# Mutating a minibinder against a Macrococcus DUF2316 protein

The target is a DUF2316 domain-containing protein from Macrococcus.

Target sequence: MSLSVEERKVTSTELYAHLNDATLSIATIAEHFNLTSQDITAILNIDNSQMSTILPTNEFIHLVWDVRDFINDELRTHGITPKEYSYLKGMKTDYWFLR

Starting binder sequence: SEEERLRRLFRRALRAMAEFARAIEEGRADPRYERRFEEIFAQNPRLQELFQMLAFFGDPGYEEEALRELGASEEEARLFRRVMRAIMDYQPRR

Here is the predicted structure of the unmutated complex.
Amino acid sequence: MSLSVEERKVTSTELYAHLNDATLSIATIAEHFNLTSQDITAILNIDNSQMSTILPTNEFIHLVWDVRDFINDELRTHGITPKEYSYLKGMKTDYWFLR
Amino acid sequence: SEEERLRRLFRRALRAMAEFARAIEEGRADPRYERRFEEIFAQNPRLQELFQMLAFFGDPGYEEEALRELGASEEEARLFRRVMRAIMDYQPRR
């Protein structure tokens, strides 16, 4: 499964929706990952070119999945079941090329 | 050269993917197919990066860059997309 420009836009919208439902701030996520708020925004937009320092593509992909999981975990602590993402489905470890 | 090694490894990985996709279709897939890729990627981490660009980011700019570096023909690119789709559809359900 590959994410086109449109699919990344859909995924970004889904990430922001869950972020809002979890009542998380970008600053809180940035603290957890030891990154800047700019970096978290780039990850939520799924746009490596917006990072403060452009990462190797594989590192950026892993961060997208890890931030997704962090938001989902926070939703679960509030008793909210995350809605399944249209394109970022399952777990990162389900994909042999992401391990 | 490093480019020749990368391209040889890509073609080996693509053949392994085709075998895995056939095994999935025939109902005989097992974990050894995935371990084969781990061995190939251990030989060249850049190959794994390029696979991630091709499999996860379908943006034409990233895809074009990856395919160029891999020396992939149009036929090889189409085969990659077909077999990767089959493998990804299988893995989330496993």
């Amino acid at each position: 499964m590959s994410l086109s420009v449109e699919e990344r836009k859909v995924t970004s919208t889904e990430l922001y929706a869950h972020l809002n439902d979890a009542t998380l701030s970008i600053a809180t996520i940035a603290e957890h990952f030891n990154l800047t708020s700019q970096d978290i925004t780039a990850i939520l937009n799924i746009d490596n070119s917006q990072m403060s320092t452009i990462l190797p593509t594989n590192e950026f992909i892993h961060l997208v999945w890890d931030v997704r999981d962090f938001i989902n975990d926070e939703l679960r602590t509030h008793g909210i079941t995350p809605k399944e993402y249209s394109y970022l489905k399952g777990m990162k470890t389900d994909y042999w090329f992401l391990r | 050269s490093e480019e020749e090694r990368l391209r040889r490894l890509f073609r080996r990985a693509l053949r392994a993917m085709a075998e895995f996709a056939r095994a999935i279709e025939e109902g005989r897939a097992d974990p050894r197919y995935e371990r084969r890729f781990e061995e190939i990627f251990a030989q060249n981490p850049r190959l794994q990066e390029l696979f991630q660009m091709l499999a996860f980011f379908g943006d034409p700019g990233y895809e074009e860059e990856a395919l160029r570096e891999l020396g992939a023909s149009e036929e090889e690119a189409r085969l990659f997309r077909r077999v990767m789709r089959a493998i990804m559809d299988y893995q989330p359900r496993r």

Every structure and effect on binding described here comes from computational prediction, not measurement.

## Candidate 1: F57E and R85F

With F57E and R85F, predicted affinity decreases relative to the starting design. The binder swaps a loop aromatic for an acid, and a helix 5 arginine for an aromatic. Neither design docks convincingly, so contacts can't explain the drop. The start remains the current lead.

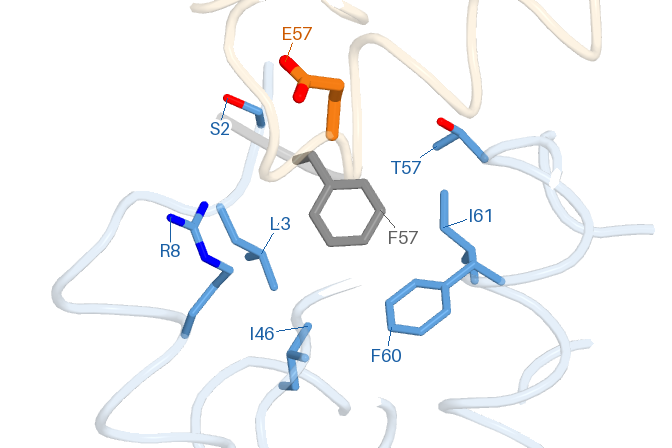
F57E near target Arg8, Thr57 and Ile61, with the old side chain gray, the new one orange and target residues blue. Dashes in these pictures mark polar contacts in a single prediction; the discussion ignores those that don't recur across predictions.

## Candidate 2: F37L and P92V

The F37L and P92V variant shows a large gain in predicted affinity. The binder now has a defined placement: Leu37 in helix 2 rests against target Trp96, and Val92 in helix 5 meets target Lys89 and Tyr95.

Leucine may fit beside the indole better than a rigid phenyl ring, and removing proline may steady the end of helix 5. Their contributions can't be separated, and both carry forward.

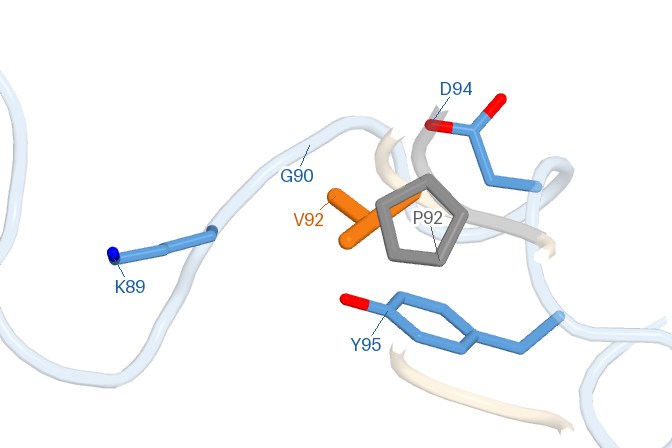
P92V beside target Lys89 and Tyr95.

## Candidate 3: F57L and G58L

The sequence containing F57L and G58L is predicted to bind much more loosely than the current lead. Binder Phe57 lies against target Arg8, Thr57, Phe60 and Ile61, whereas Leu57 moves to target Ser2. Binder Leu58 takes over much of the vacated patch, and the backbone hydrogen bond to target Leu3 passes from binder Gly58 to Leu57.

Binder Ala55 and Phe56 also lose backbone bonds, suggesting that the loop has slipped out of register. Neither mutation stays.

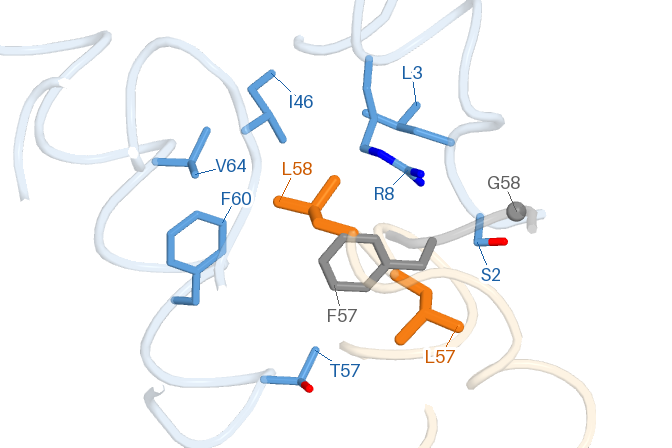
F57L and G58L among target Ser2, Leu3, Arg8 and Phe60.

## Candidate 4: L37V and F57Q

The modelled effect of L37V with F57Q is strongly unfavorable, and the binder no longer docks reliably. The shorter valine may not reach target Trp96, while polar glutamine probably suits the patch around target Phe60 and Ile61 poorly. Both are dropped.

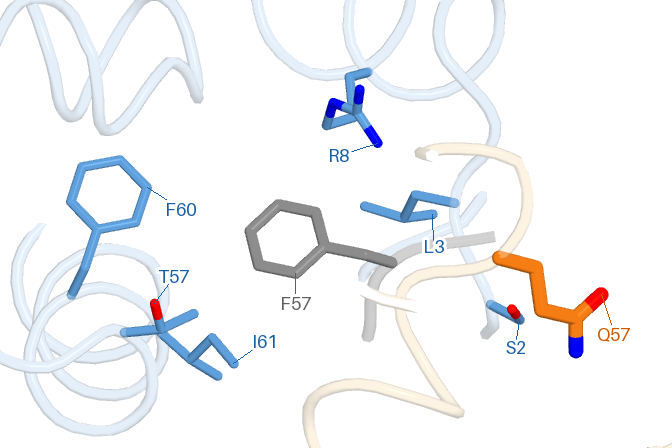
F57Q overlaid on the earlier design's pose, near target Arg8, Phe60 and Ile61.

## Candidate 5: M53I and D59K

With M53I and D59K, binding is expected to be far looser than in the current lead. Binder Ile53 touches target Thr57 just as methionine does. In the binder's loop, however, Asp59 forms a salt bridge with target Arg8, and Lys59 puts a positive charge there instead. Repulsion is the likelier cause, and the pair is discarded.

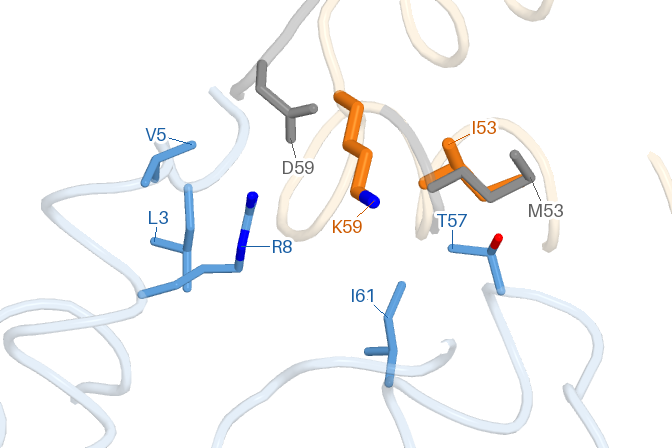
M53I and D59K with target Arg8 and Thr57.

## Candidate 6: E38D

Predicted affinity falls sharply following E38D. Binder Glu38 reaches from helix 2 to form a salt bridge with target Arg99. Aspartate, one methylene shorter, only grazes that arginine and target Trp96, and binder Gln91 also loses contacts with target Asp94 and Trp96. The charge apparently needs enough reach, so glutamate stays.

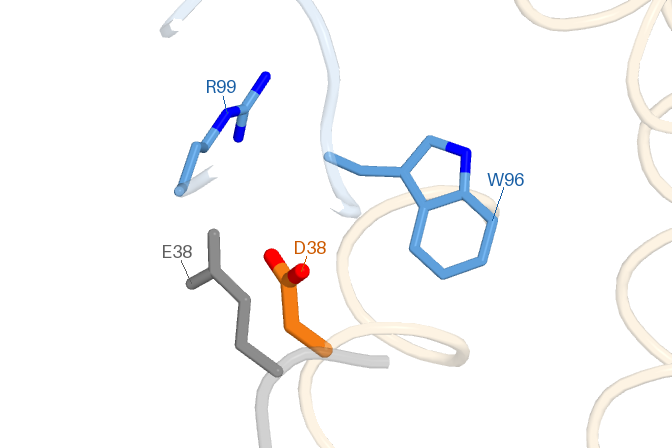
E38D beside target Trp96 and Arg99.

## Candidate 7: L37M and Q52F

The L37M and Q52F variant shows a loss in computed affinity. Binder Met37 still meets target Trp96. In helix 3, binder Gln52 hydrogen-bonds to target His62 and the backbone of target Phe97. Phenylalanine touches more of the surface, adding target Thr57, Asn58 and Ile61, but can make neither bond. The extra packing may not repay that loss, and the current lead stands.

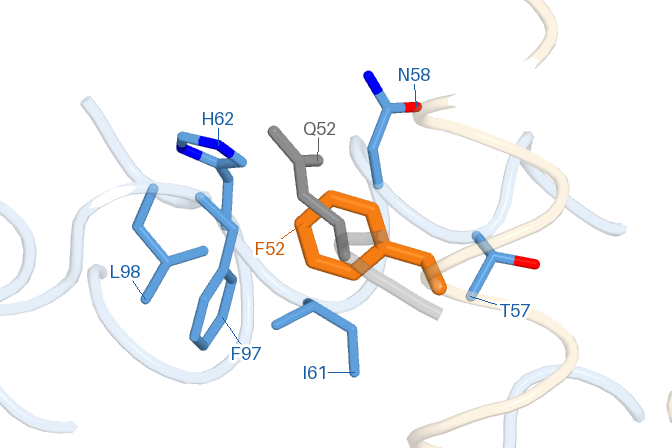
Q52F among target Asn58, His62, Phe97 and Leu98.

## Candidate 8: F41L

The sequence containing F41L is predicted to bind more tightly and becomes the current lead. Binder Leu41, in helix 2, sits against target Trp96 and Phe97, as phenylalanine does. A smaller aliphatic group may settle more comfortably against those rings. The contacts alone don't explain the gain, since a few disappear elsewhere, including binder Phe57 against target Phe60.

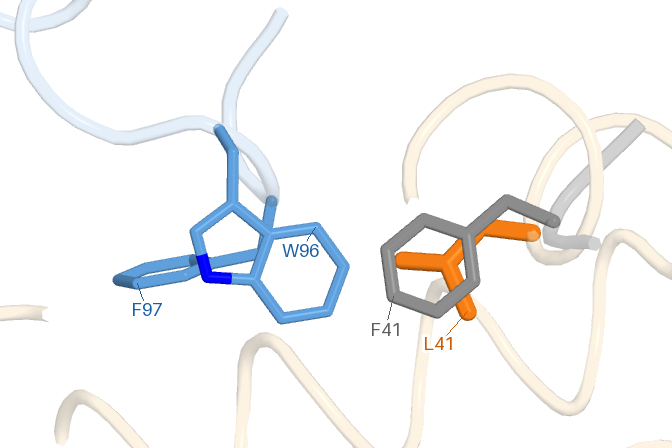
F41L beside target Trp96 and Phe97.

## Candidate 9: F57L

On its own, F57L is strongly unfavorable for predicted binding. Binder Leu57 keeps target Arg8 and Ile61 and trades target Thr57 for Phe60. Its neighbors suffer: binder Phe56 leaves target Ile46 and Val64 for Leu88, and binder Asp59 loses its salt bridge. The ring seems to position this whole stretch, so it stays.

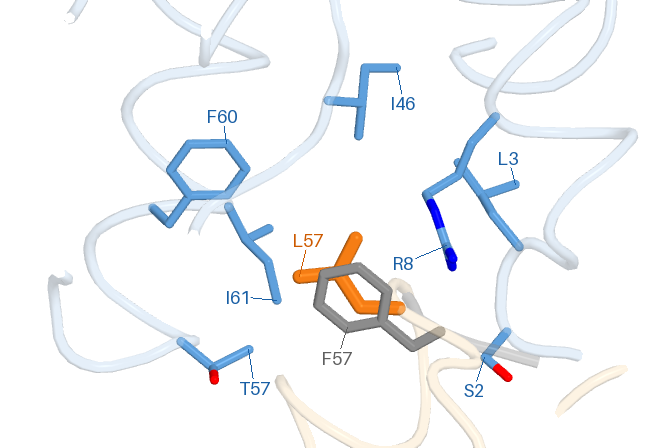
F57L among target Arg8, Thr57, Phe60 and Ile61.

## Candidate 10: F57L and Y62I

With F57L and Y62I, expect far looser binding than in the current lead. Binder Leu57 retains only target Ile61, and binder Phe56 again leaves target Ile46 and Val64. Binder position 62, in helix 4, makes no consistent contact as either residue. The resemblance to F57L alone points to the loop mutation, and neither is kept.

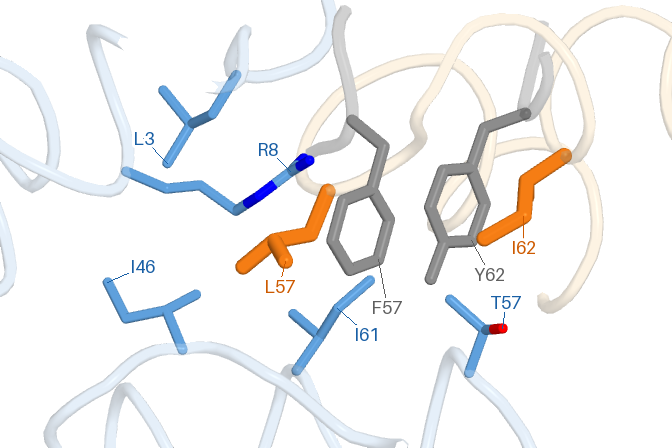
F57L and Y62I with target Arg8, Thr57 and Ile61.

## Candidate 11: L37F and F57L

Modelled affinity drops steeply following L37F and F57L, and the binder has no dependable placement. F57L alone still docks, so restoring the starting phenylalanine at binder position 37 probably adds trouble beside target Trp96. The current lead is unchanged.

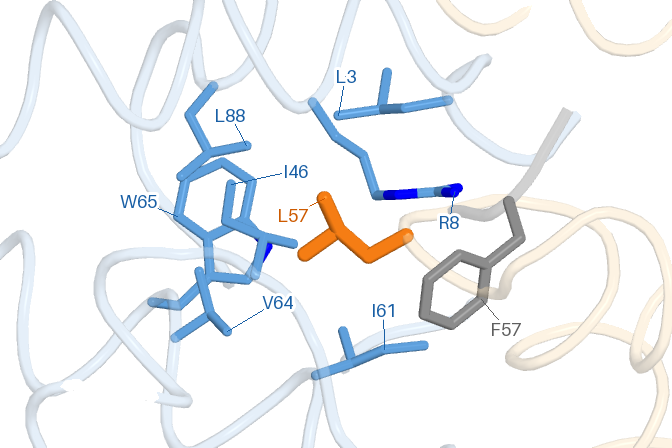
F57L with target Leu3, Arg8, Ile46 and Ile61.

## Candidate 12: M53I and Y62I

The M53I and Y62I variant shows a gain in predicted affinity, and both mutations carry forward. Binder Ile53 keeps the contact with target Thr57, binder Ile62 has no lasting partner, and binder Met84 loses target Trp96, so the contacts offer no clear explanation.

Each mutation appears in an earlier losing pair, which suggests that their partners there, D59K and F57L, do the damage.

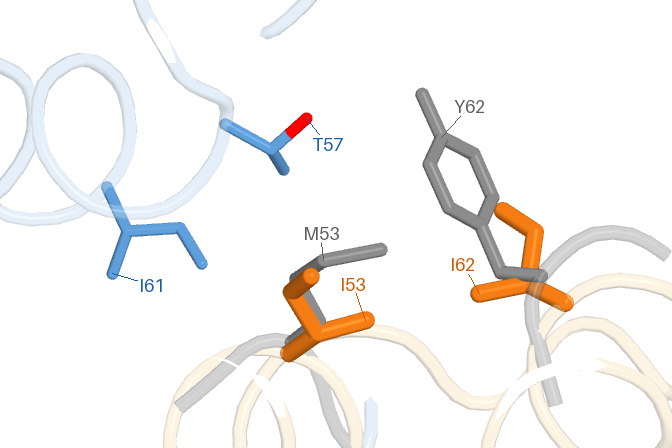
M53I and Y62I with target Thr57 and Ile61.

## Candidate 13: L37Y and E38D

The sequence containing L37Y and E38D is predicted to bind much more loosely, with no settled docking position. Shortening binder Glu38 threatens the bridge to target Arg99, but E38D alone still docks in an earlier background. That again casts suspicion on an aromatic facing target Trp96 from binder position 37. Both are rejected.

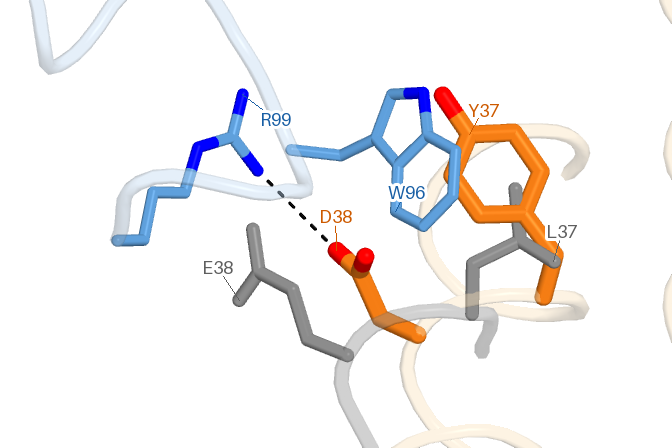
E38D and L37Y beside target Trp96 and Arg99.

## Candidate 14: E34S and E49L

The computed effect of E34S with E49L is strongly unfavorable. Binder Glu34 lies along target Trp96 and supplies a second salt bridge to target Arg99, while serine loses the bridge and hardly reaches the ring. Binder Leu49 preserves glutamate's contact with target Asn58, making E34S the more plausible cause. Both glutamates stay.

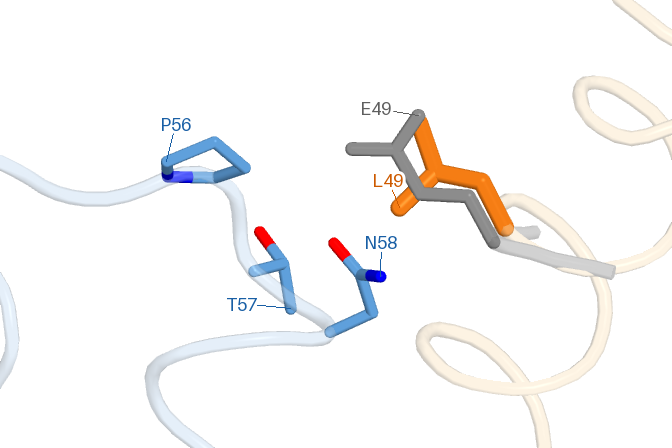
E49L near target Pro56, Thr57 and Asn58.

## Candidate 15: F56K

With F56K, binding is expected to be far looser than in the current lead. Binder Phe56, at the end of helix 3, nestles among target Leu3, Ile46, Ile61 and Val64. Lysine gives up all that packing, and its backbone bonds to target Ser2 instead of Leu3. This greasy pocket appears to be a poor home for a charge, so phenylalanine remains.

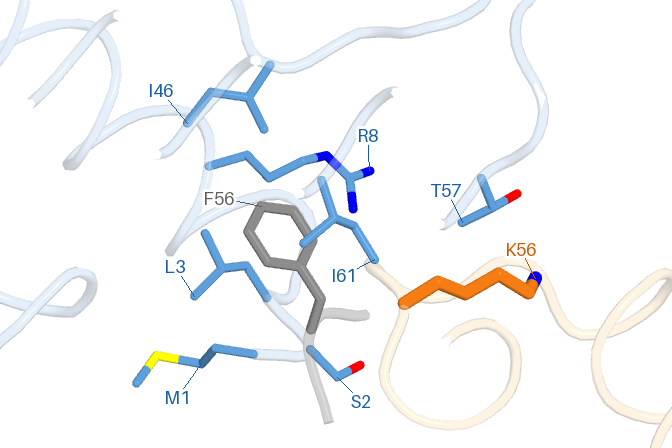
F56K among target Ser2, Leu3, Ile46 and Ile61.

## Candidate 16: E38Y and Q91M

Predicted affinity decreases greatly following E38Y and Q91M. Binder Tyr38 touches target Arg99 without pairing with its charge, and the bridge from binder Glu34 goes too. In helix 5, binder Met91 contacts target Tyr95 and Trp96 but lacks glutamine's hydrogen bonds to the backbone of target Asp94 and Trp96. Either polar loss could matter, and neither mutation is kept.

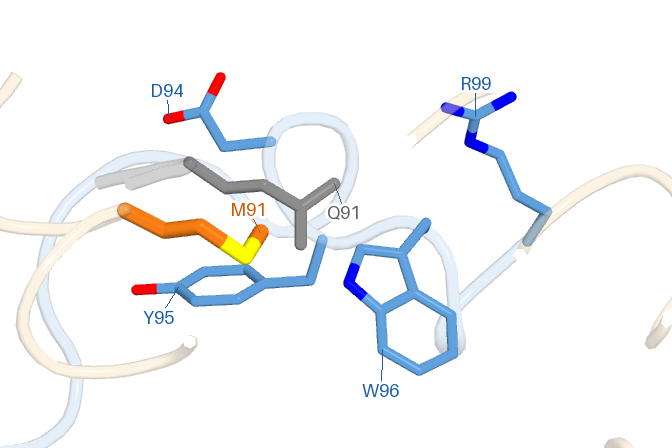
Q91M beside target Asp94, Tyr95 and Trp96.

## What this target wants from a binder

The best design is candidate 12, which carries F37L, F41L, M53I, Y62I and P92V. It has a confidently modelled interface and far better predicted binding than the start.

Final binder sequence: SEEERLRRLFRRALRAMAEFARAIEEGRADPRYERRLEEILAQNPRLQELFQILAFFGDPGIEEEALRELGASEEEARLFRRVMRAIMDYQVRR

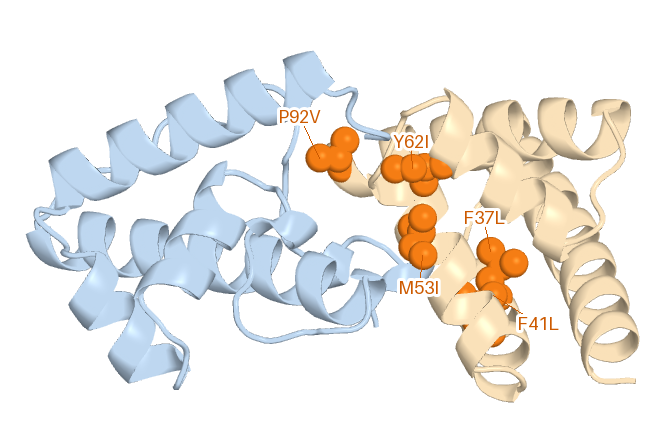
The final complex, with the target pale blue, the binder pale orange and side chains that differ from the start as orange spheres.

The predictions favor leucines at binder positions 37 and 41 against target Trp96, with Leu41 also reaching target Phe97. Aromatics are preferred elsewhere: binder Phe56 in the pocket around target Ile46 and Val64, and binder Phe57 against target Arg8, Thr57 and Ile61, followed by a glycine that bonds to the target's backbone. Binder Ile53, Ile62 and Val92 are supported only as members of pairs.

Around that core, the predictions favor specific polar partners. Binder Glu34 and Glu38 pair with target Arg99, and binder Asp59 with target Arg8. Binder Gln52 bonds to target His62 and, like binder Gln91, to the target's backbone.

They argue against aromatics at binder position 37, replacing either phenylalanine at 56 and 57 with the residues tried, shortening or reversing the bridging acids, and trading hydrogen bonds for hydrophobic bulk.